A binder to the DUF6968 domain-containing protein from Rhodobacterales faced a mixed chemical problem. The site spanned helices, strands and loops, with hydrophobic side chains lying beside charged ones, so nonpolar surface had to be covered without stranding polar groups away from water.

Target sequence: MGEPFVVRVYQIDGQDVECRFFQPKKDRGDYLCRYEIDLQGKPRIFHGYGVDQVQALLLAMQNAHVDLLVLRDRSRRRVEWFGDENLGLPIADGIQDLAPKNSY

Starting nanobody: QVKLQESGGGLVQPGESLTLSCAVSVRFFEYYVVGWYRQAPGKQREMVASIRGRTSADYLDSVKGRFTVSRDNTKNTVKLQMNSLKPEDTAIYYCNAYFDGIEDSEDYWGQGTQVTVSS

All structures and outcomes here were computed predictions, and none was measured experimentally. Residues are numbered sequentially along each chain, not by an antibody scheme.

The starting nanobody was the first working design. In CDR1, Arg27 formed a salt bridge with target Asp97, and Phe28 lay against target Val66, Val70, Ile95 and Leu98. In CDR3, Ile102 nestled among target Ile37, Leu39, Arg44, Asp67 and Leu71.

With Tyr32→Arg/Gly101→Asp/Ile102→Ala/Tyr108→Ser, the modelled interface deteriorated. The variant could not be placed reliably, but alanine probably left the Ile102 niche underfilled. The tyrosine that had hydrogen-bonded to target Arg74 was also gone.

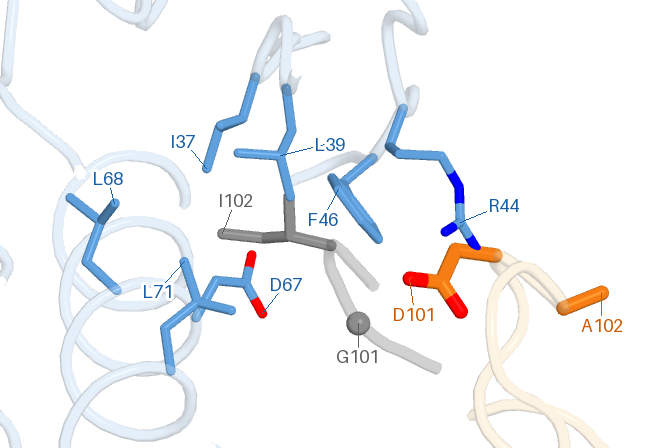
Ile102→Ala/Gly101→Asp overlaid on the earlier pose near target Ile37, Leu39 and Arg44, with old side chains gray, new ones orange and target residues blue. Each close-up shows one of several predicted models, with close polar atoms joined by dashes; some don't hold up in repeat predictions, and the text doesn't count them.

The modelled interface also deteriorated with Arg27→Met/Phe28→Trp. No dependable pose emerged. Methionine could not replace the salt bridge to target Asp97, and tryptophan may have been too bulky for the space around Phe28.

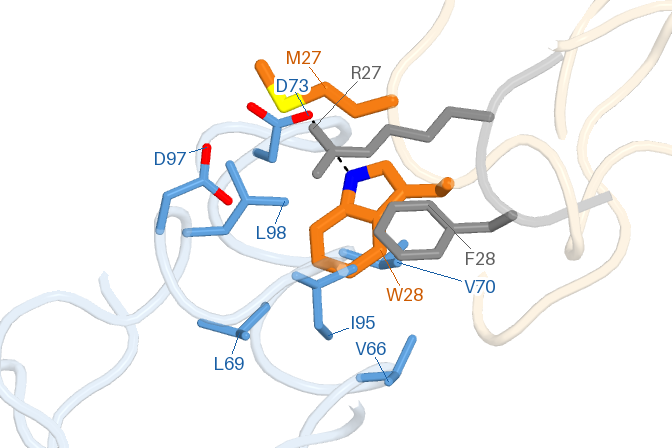
Arg27→Met/Phe28→Trp near target Val66, Ile95 and Asp97.

Tyr31→Asn/Ser56→Thr/Glu103→Leu left the modelled interface about level and was not kept. Tyr31 had hydrogen-bonded to target Asn63, and Glu103 had paired with target Arg77. Those bonds may have been dispensable or compensated, though the new pose was uncertain.

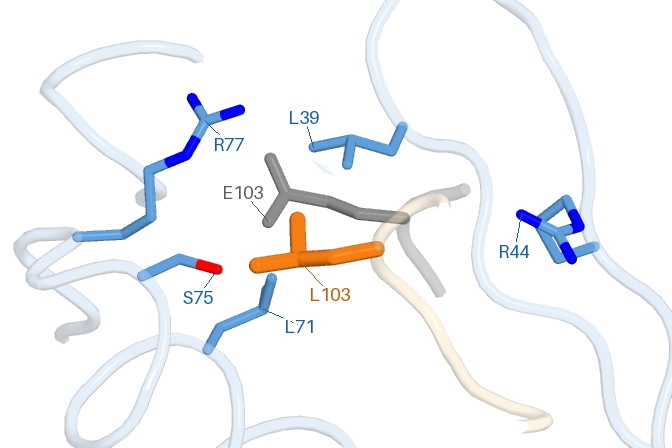
Glu103→Leu overlaid on the earlier pose near target Leu71, Ser75 and Arg77.

Under Gly101→Asp/Ile102→Asn, the modelled interface deteriorated. The backbone of Gly101 had bonded to target Arg44. Although the pose was unresolved, restricting that backbone and putting an amide in the largely hydrophobic Ile102 niche were both plausible costs.

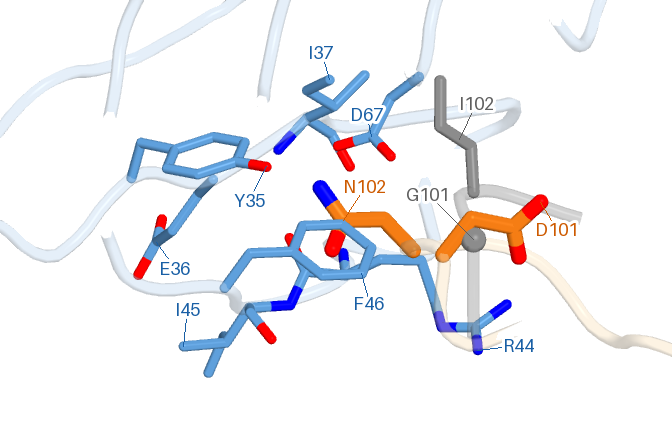
Gly101→Asp/Ile102→Asn overlaid on the earlier pose near target Ile37, Arg44 and Asp67.

Asp100→Gly/Gly101→Asn/Ile102→Thr/Tyr108→Ile likewise made the modelled interface deteriorate, leaving no reliable pose. Asp100 and Tyr108 had only grazed the target, so suspicion again fell on positions 101 and 102. Threonine branches like isoleucine but offers less nonpolar surface.

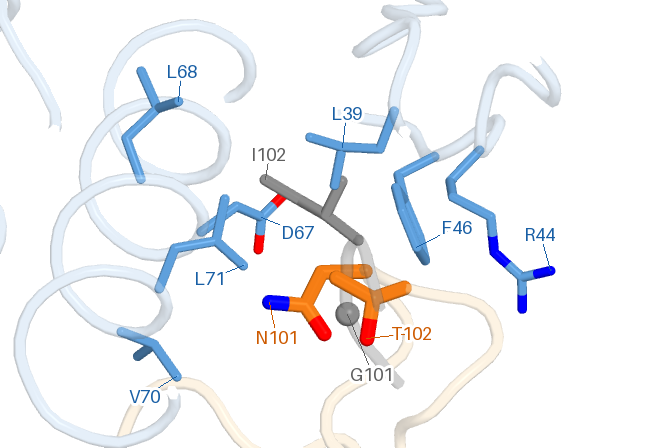
Gly101→Asn/Ile102→Thr near target Leu39, Arg44 and Leu71.

With Phe28→Ile/Phe99→Trp/Glu103→Leu, the modelled interface improved, and this variant became the working design. The nanobody shifted. Leu103 gave up the salt bridge to target Arg77 and lay along the target helix at Val70, Leu71, Arg74 and Ser75, whose nonpolar atoms plausibly suited it. Position 99 moved from target Val70 to Val66, and the smaller Ile28 touched target Ala92 and Ile95.

Polar bonds from binder Tyr31, Tyr32 and Asp104 were lost, but CDR2 engaged: Arg52 met target Tyr49, and the backbones of Arg54 and Thr55 bonded to target Asp30. No single edit could be credited.

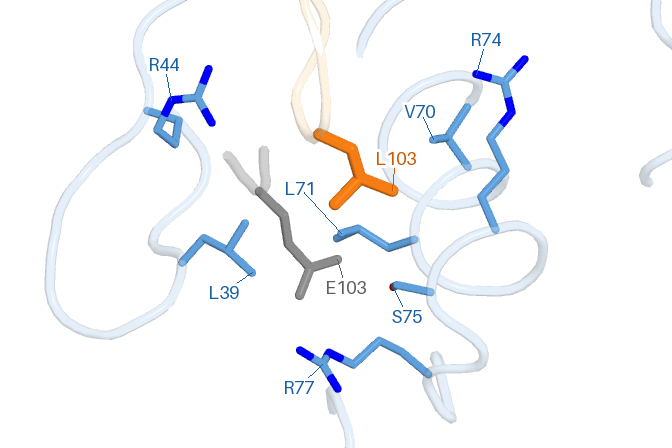
Glu103→Leu near target Val70, Leu71, Arg74 and Ser75.

After Arg27→Tyr/Ile28→Met, the modelled interface deteriorated sharply. Arg27 had held target Asp97 and the backbone of target Gly94. Losing its charge was a likely cause, although the variant had no trustworthy pose and methionine may have contributed.

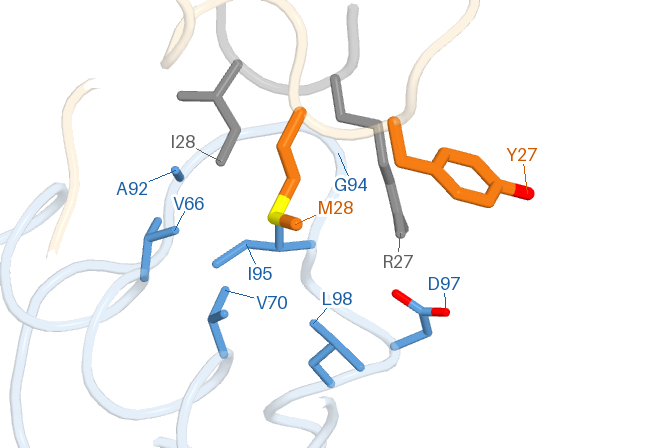
Arg27→Tyr/Ile28→Met near target Gly94, Ile95 and Asp97.

Glu30→Leu/Val33→Ile/Trp99→Tyr/Leu103→Glu brought a large deterioration in the modelled interface, with no settled pose. The first two positions had hardly engaged the target. Returning a carboxylate beside target Val70 and Leu71 may have clashed with the shifted arrangement, while the ring against target Val66 changed too.

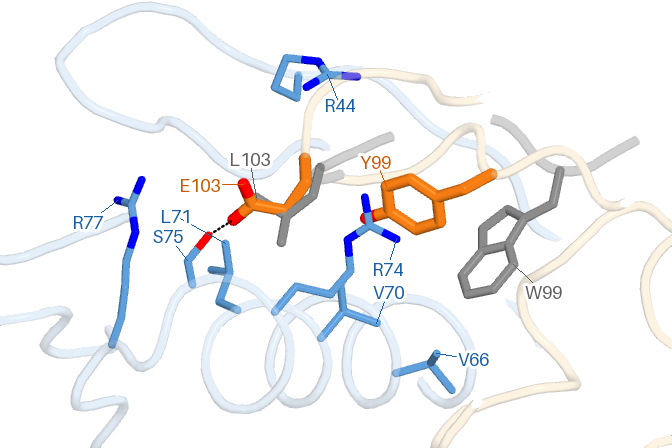
Trp99→Tyr/Leu103→Glu near target Val66, Val70 and Leu71.

Gly53→Tyr/Gly101→Val/Ile102→Val/Leu103→Tyr also caused the modelled interface to deteriorate greatly. Both glycines had sat close to the target, where side chains might crowd it, and both aliphatic contacts of CDR3 were resized. An uncertain pose left these explanations open.

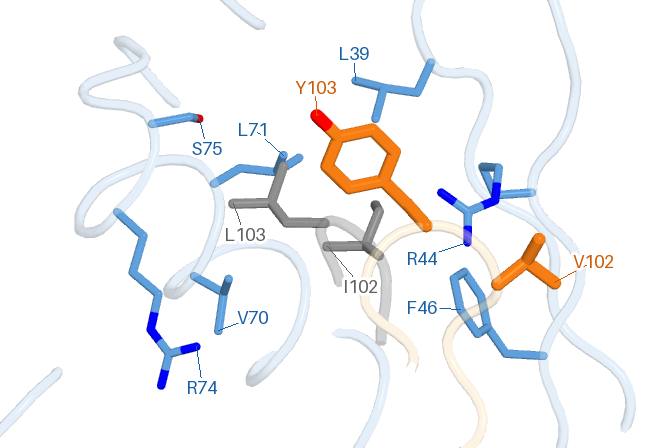
Ile102→Val/Leu103→Tyr overlaid on the earlier pose near target Leu39, Phe46 and Leu71.

With Ile28→Tyr/Arg54→Phe, the modelled interface improved greatly, and both edits entered the working design. Tyr28 retained target Ala92 and Ile95, reached target Val66, and hydrogen-bonded to target Gln62 and Asn63. Phe54 kept the backbone bond to target Asp30 and spread over target Gly50, Val51 and Gln55, where arginine had rested only on Val51. Binder Tyr31 also settled against target Asp67. Both new rings apparently covered more surface, but their contributions were not separated.

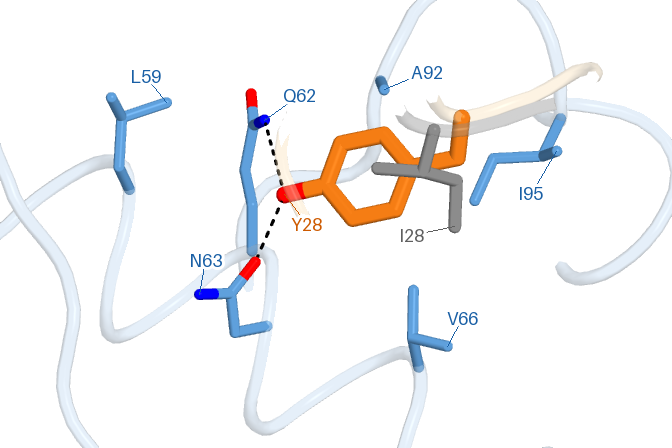
Ile28→Tyr near target Gln62, Asn63, Val66 and Ile95.

The modelled interface deteriorated severely with Phe54→Ala/Thr55→Asn/Asp100→Gly/Leu103→Tyr. No convincing pose remained. Alanine presumably forfeited the surface covered by Phe54, while other edits put at risk the bonds from Thr55 to target Gly29 and Asp30 and the fit of Leu103 on the helix.

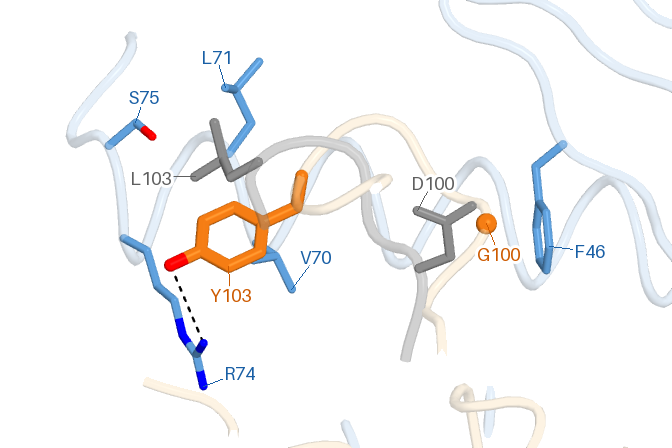
Asp100→Gly/Leu103→Tyr near target Phe46, Val70 and Arg74.

Under Tyr31→His/Gly53→Leu/Ser56→Asp, the modelled interface again deteriorated sharply. Ser56 had hydrogen-bonded to target Asp27 and Asp30, whereas aspartate brought a like charge close to target Asp30, probably repelling it. His31 traded a bond to target Asp67 for one to target Asn63, and Tyr28 lost its hydrogen bonds. New packing, including Leu53 on target Leu59, did not compensate.

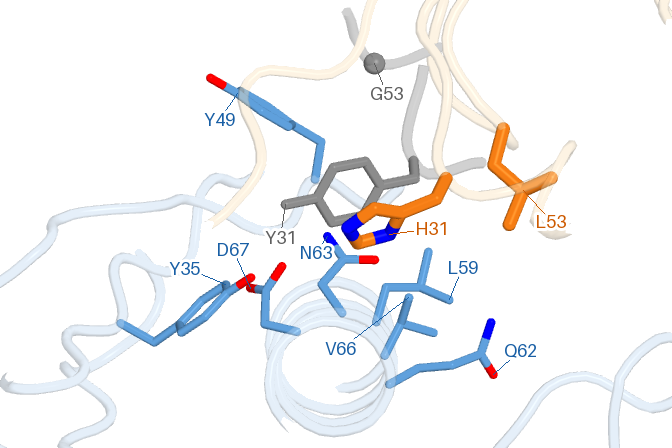
Tyr31→His/Gly53→Leu near target Leu59, Asn63 and Asp67.

Tyr31→Asn/Tyr32→Arg/Ser56→Thr/Ala57→Thr improved the modelled interface and became the working design. Asn31 left target Asp67 and took over the bonds to target Gln62 and Asn63 from Tyr28, whose backbone now bonded to that of target Asp93. Thr56 preserved serine's bonds to target Asp30 and added packing against target Arg28. Thr57 kept alanine's backbone bond to that arginine, Arg32 made no lasting contact, and Arg52 gained a salt bridge to target Asp27.

Asn31 and Thr56 had appeared earlier without benefit, so any value they had may have depended on the new pose or the accompanying edits.

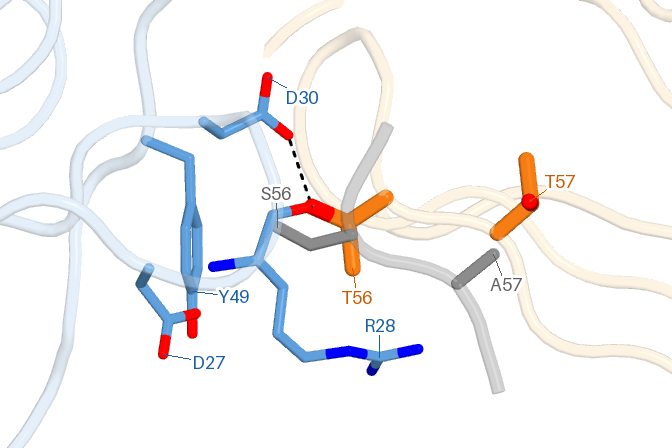
Ser56→Thr/Ala57→Thr near target Asp27, Arg28 and Asp30.

Following Phe54→Ile/Asp58→Ser/Leu103→Thr/Glu106→His, the modelled interface deteriorated greatly and the pose became indeterminate. Two hydrophobic side chains shrank, and two salt bridges lost their acids: Asp58 to target Arg28, and Glu106 to target Arg74. Any of these could have mattered.

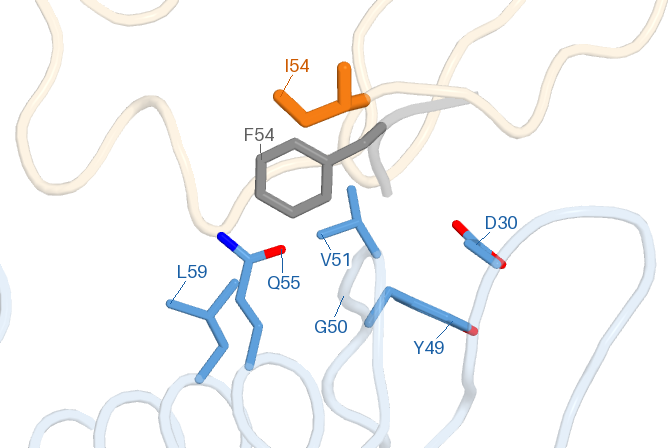
Phe54→Ile near target Tyr49, Val51 and Leu59.

With Gly53→Asn/Phe54→Val/Thr56→Ser, the modelled interface deteriorated. Phe54 had covered target Tyr49, Gly50, Val51, Gln55 and Leu59, but valine found no stable contact, apparently lacking the reach. Asn53 and Ser56 bonded to target Asp30, while Thr55 lost its bonds there.

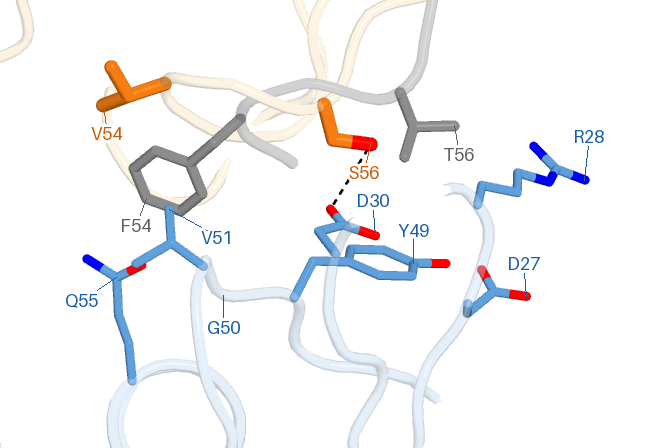
Phe54→Val/Thr56→Ser near target Asp30, Tyr49 and Val51.

Glu30→Arg/Thr55→Arg left the modelled interface essentially unchanged, and the working design stood. Binder position 30 remained peripheral. Arg55 lost threonine's side-chain bonds but rested on target Gly29 and kept its backbone bond to target Asp30, suggesting that the main chain mattered more here.

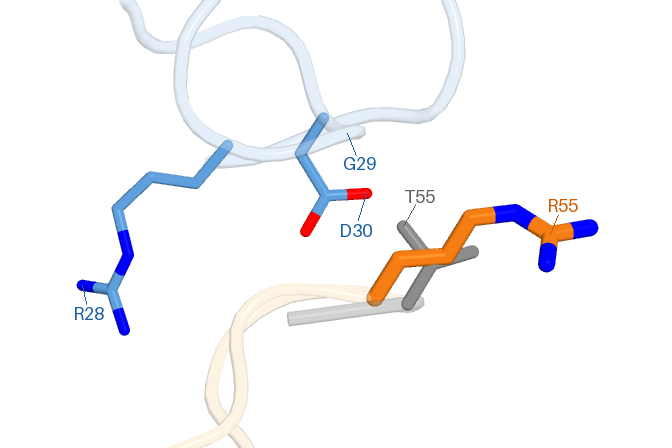
Thr55→Arg near target Arg28, Gly29 and Asp30.

Arg27→Tyr/Asn31→Leu/Phe54→His/Asp58→Gln made the modelled interface deteriorate severely. The variant could not be positioned with confidence. Losses probably accumulated, since it lacked partners for target Asp97, Arg28, Gln62 and Asn63 and carried a more polar ring at position 54.

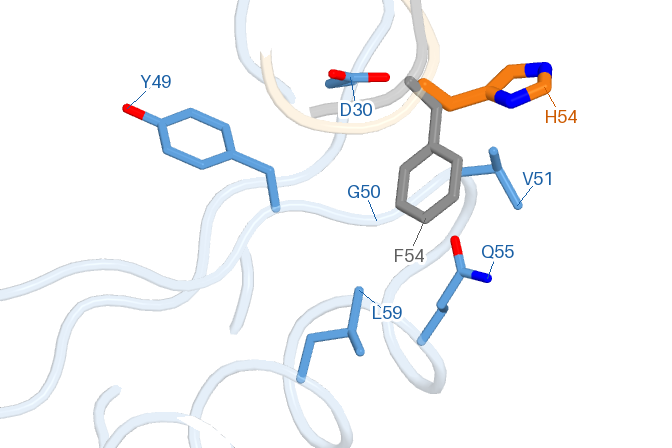
Phe54→His near target Tyr49, Val51 and Leu59.

With Phe54→Tyr/Asp100→Met, the modelled interface deteriorated sharply. The contacts did not explain this. Tyr54 ceased touching target Tyr49 but kept the remaining packing and added a hydrogen bond to target Gln55, while Met100, like aspartate, merely brushed target Phe46.

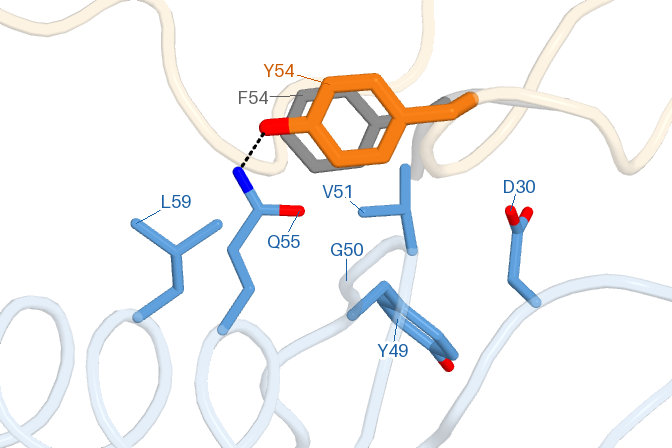
Phe54→Tyr near target Tyr49, Gln55 and Leu59.

After Thr55→Arg/Trp99→Phe/Asp107→Asn, the modelled interface held about steady, and the edits were not adopted. Phe99 covered target Asn63 and Val66 as tryptophan had, suggesting that the smaller ring sufficed. Arg55 again kept the backbone bond to target Asp30, and position 107 stayed clear of the target.

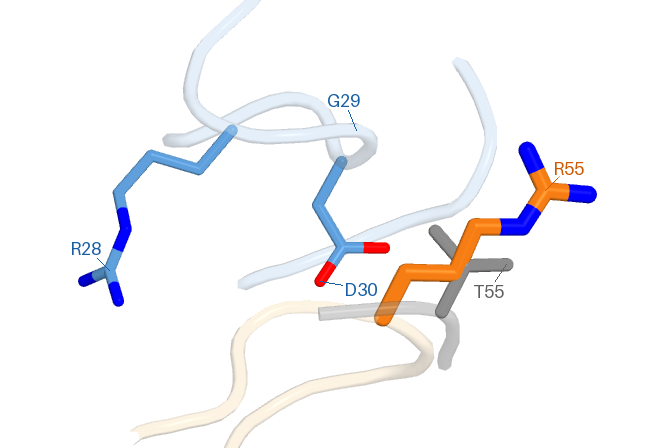
Thr55→Arg beside target Gly29 and Asp30.

The best design overall carried Phe28→Tyr/Tyr31→Asn/Tyr32→Arg/Arg54→Phe/Ser56→Thr/Ala57→Thr/Phe99→Trp/Glu103→Leu. Its modelled interface was confidently predicted and greatly improved over the start.

Final sequence: QVKLQESGGGLVQPGESLTLSCAVSVRYFENRVVGWYRQAPGKQREMVASIRGFTTTDYLDSVKGRFTVSRDNTKNTVKLQMNSLKPEDTAIYYCNAYWDGILDSEDYWGQGTQVTVSS

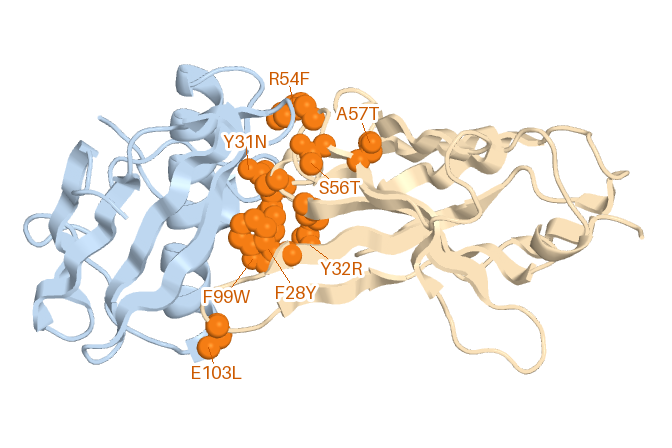
The final complex, with the target pale blue, the binder pale orange and side chains that differ from the start as orange spheres.

The predictions favored a binder that engaged through all three CDRs. For nonpolar packing, they favored Ile102 among target Ile37, Leu39 and Phe46, Leu103 on the helix near target Val70, Phe54 across target Tyr49 to Val51, and Tyr28 against target Val66 and Ile95, with tryptophan or phenylalanine at position 99. Around these lay matched polar groups: Arg27 for target Asp97, Asn31 for target Gln62 and Asn63, acids at 58 and 106 for target Arg28 and Arg74, and the CDR2 backbone with a small hydroxyl side chain at 56 for target Asp30.

The predictions disfavored variants that removed the charge at binder position 27, replaced Phe54, shrank Ile102 or made it polar, added side chains at Gly53 or Gly101, or put an acid at 56. Because the edits always came in groups, each preference remained an inference from their combined effects.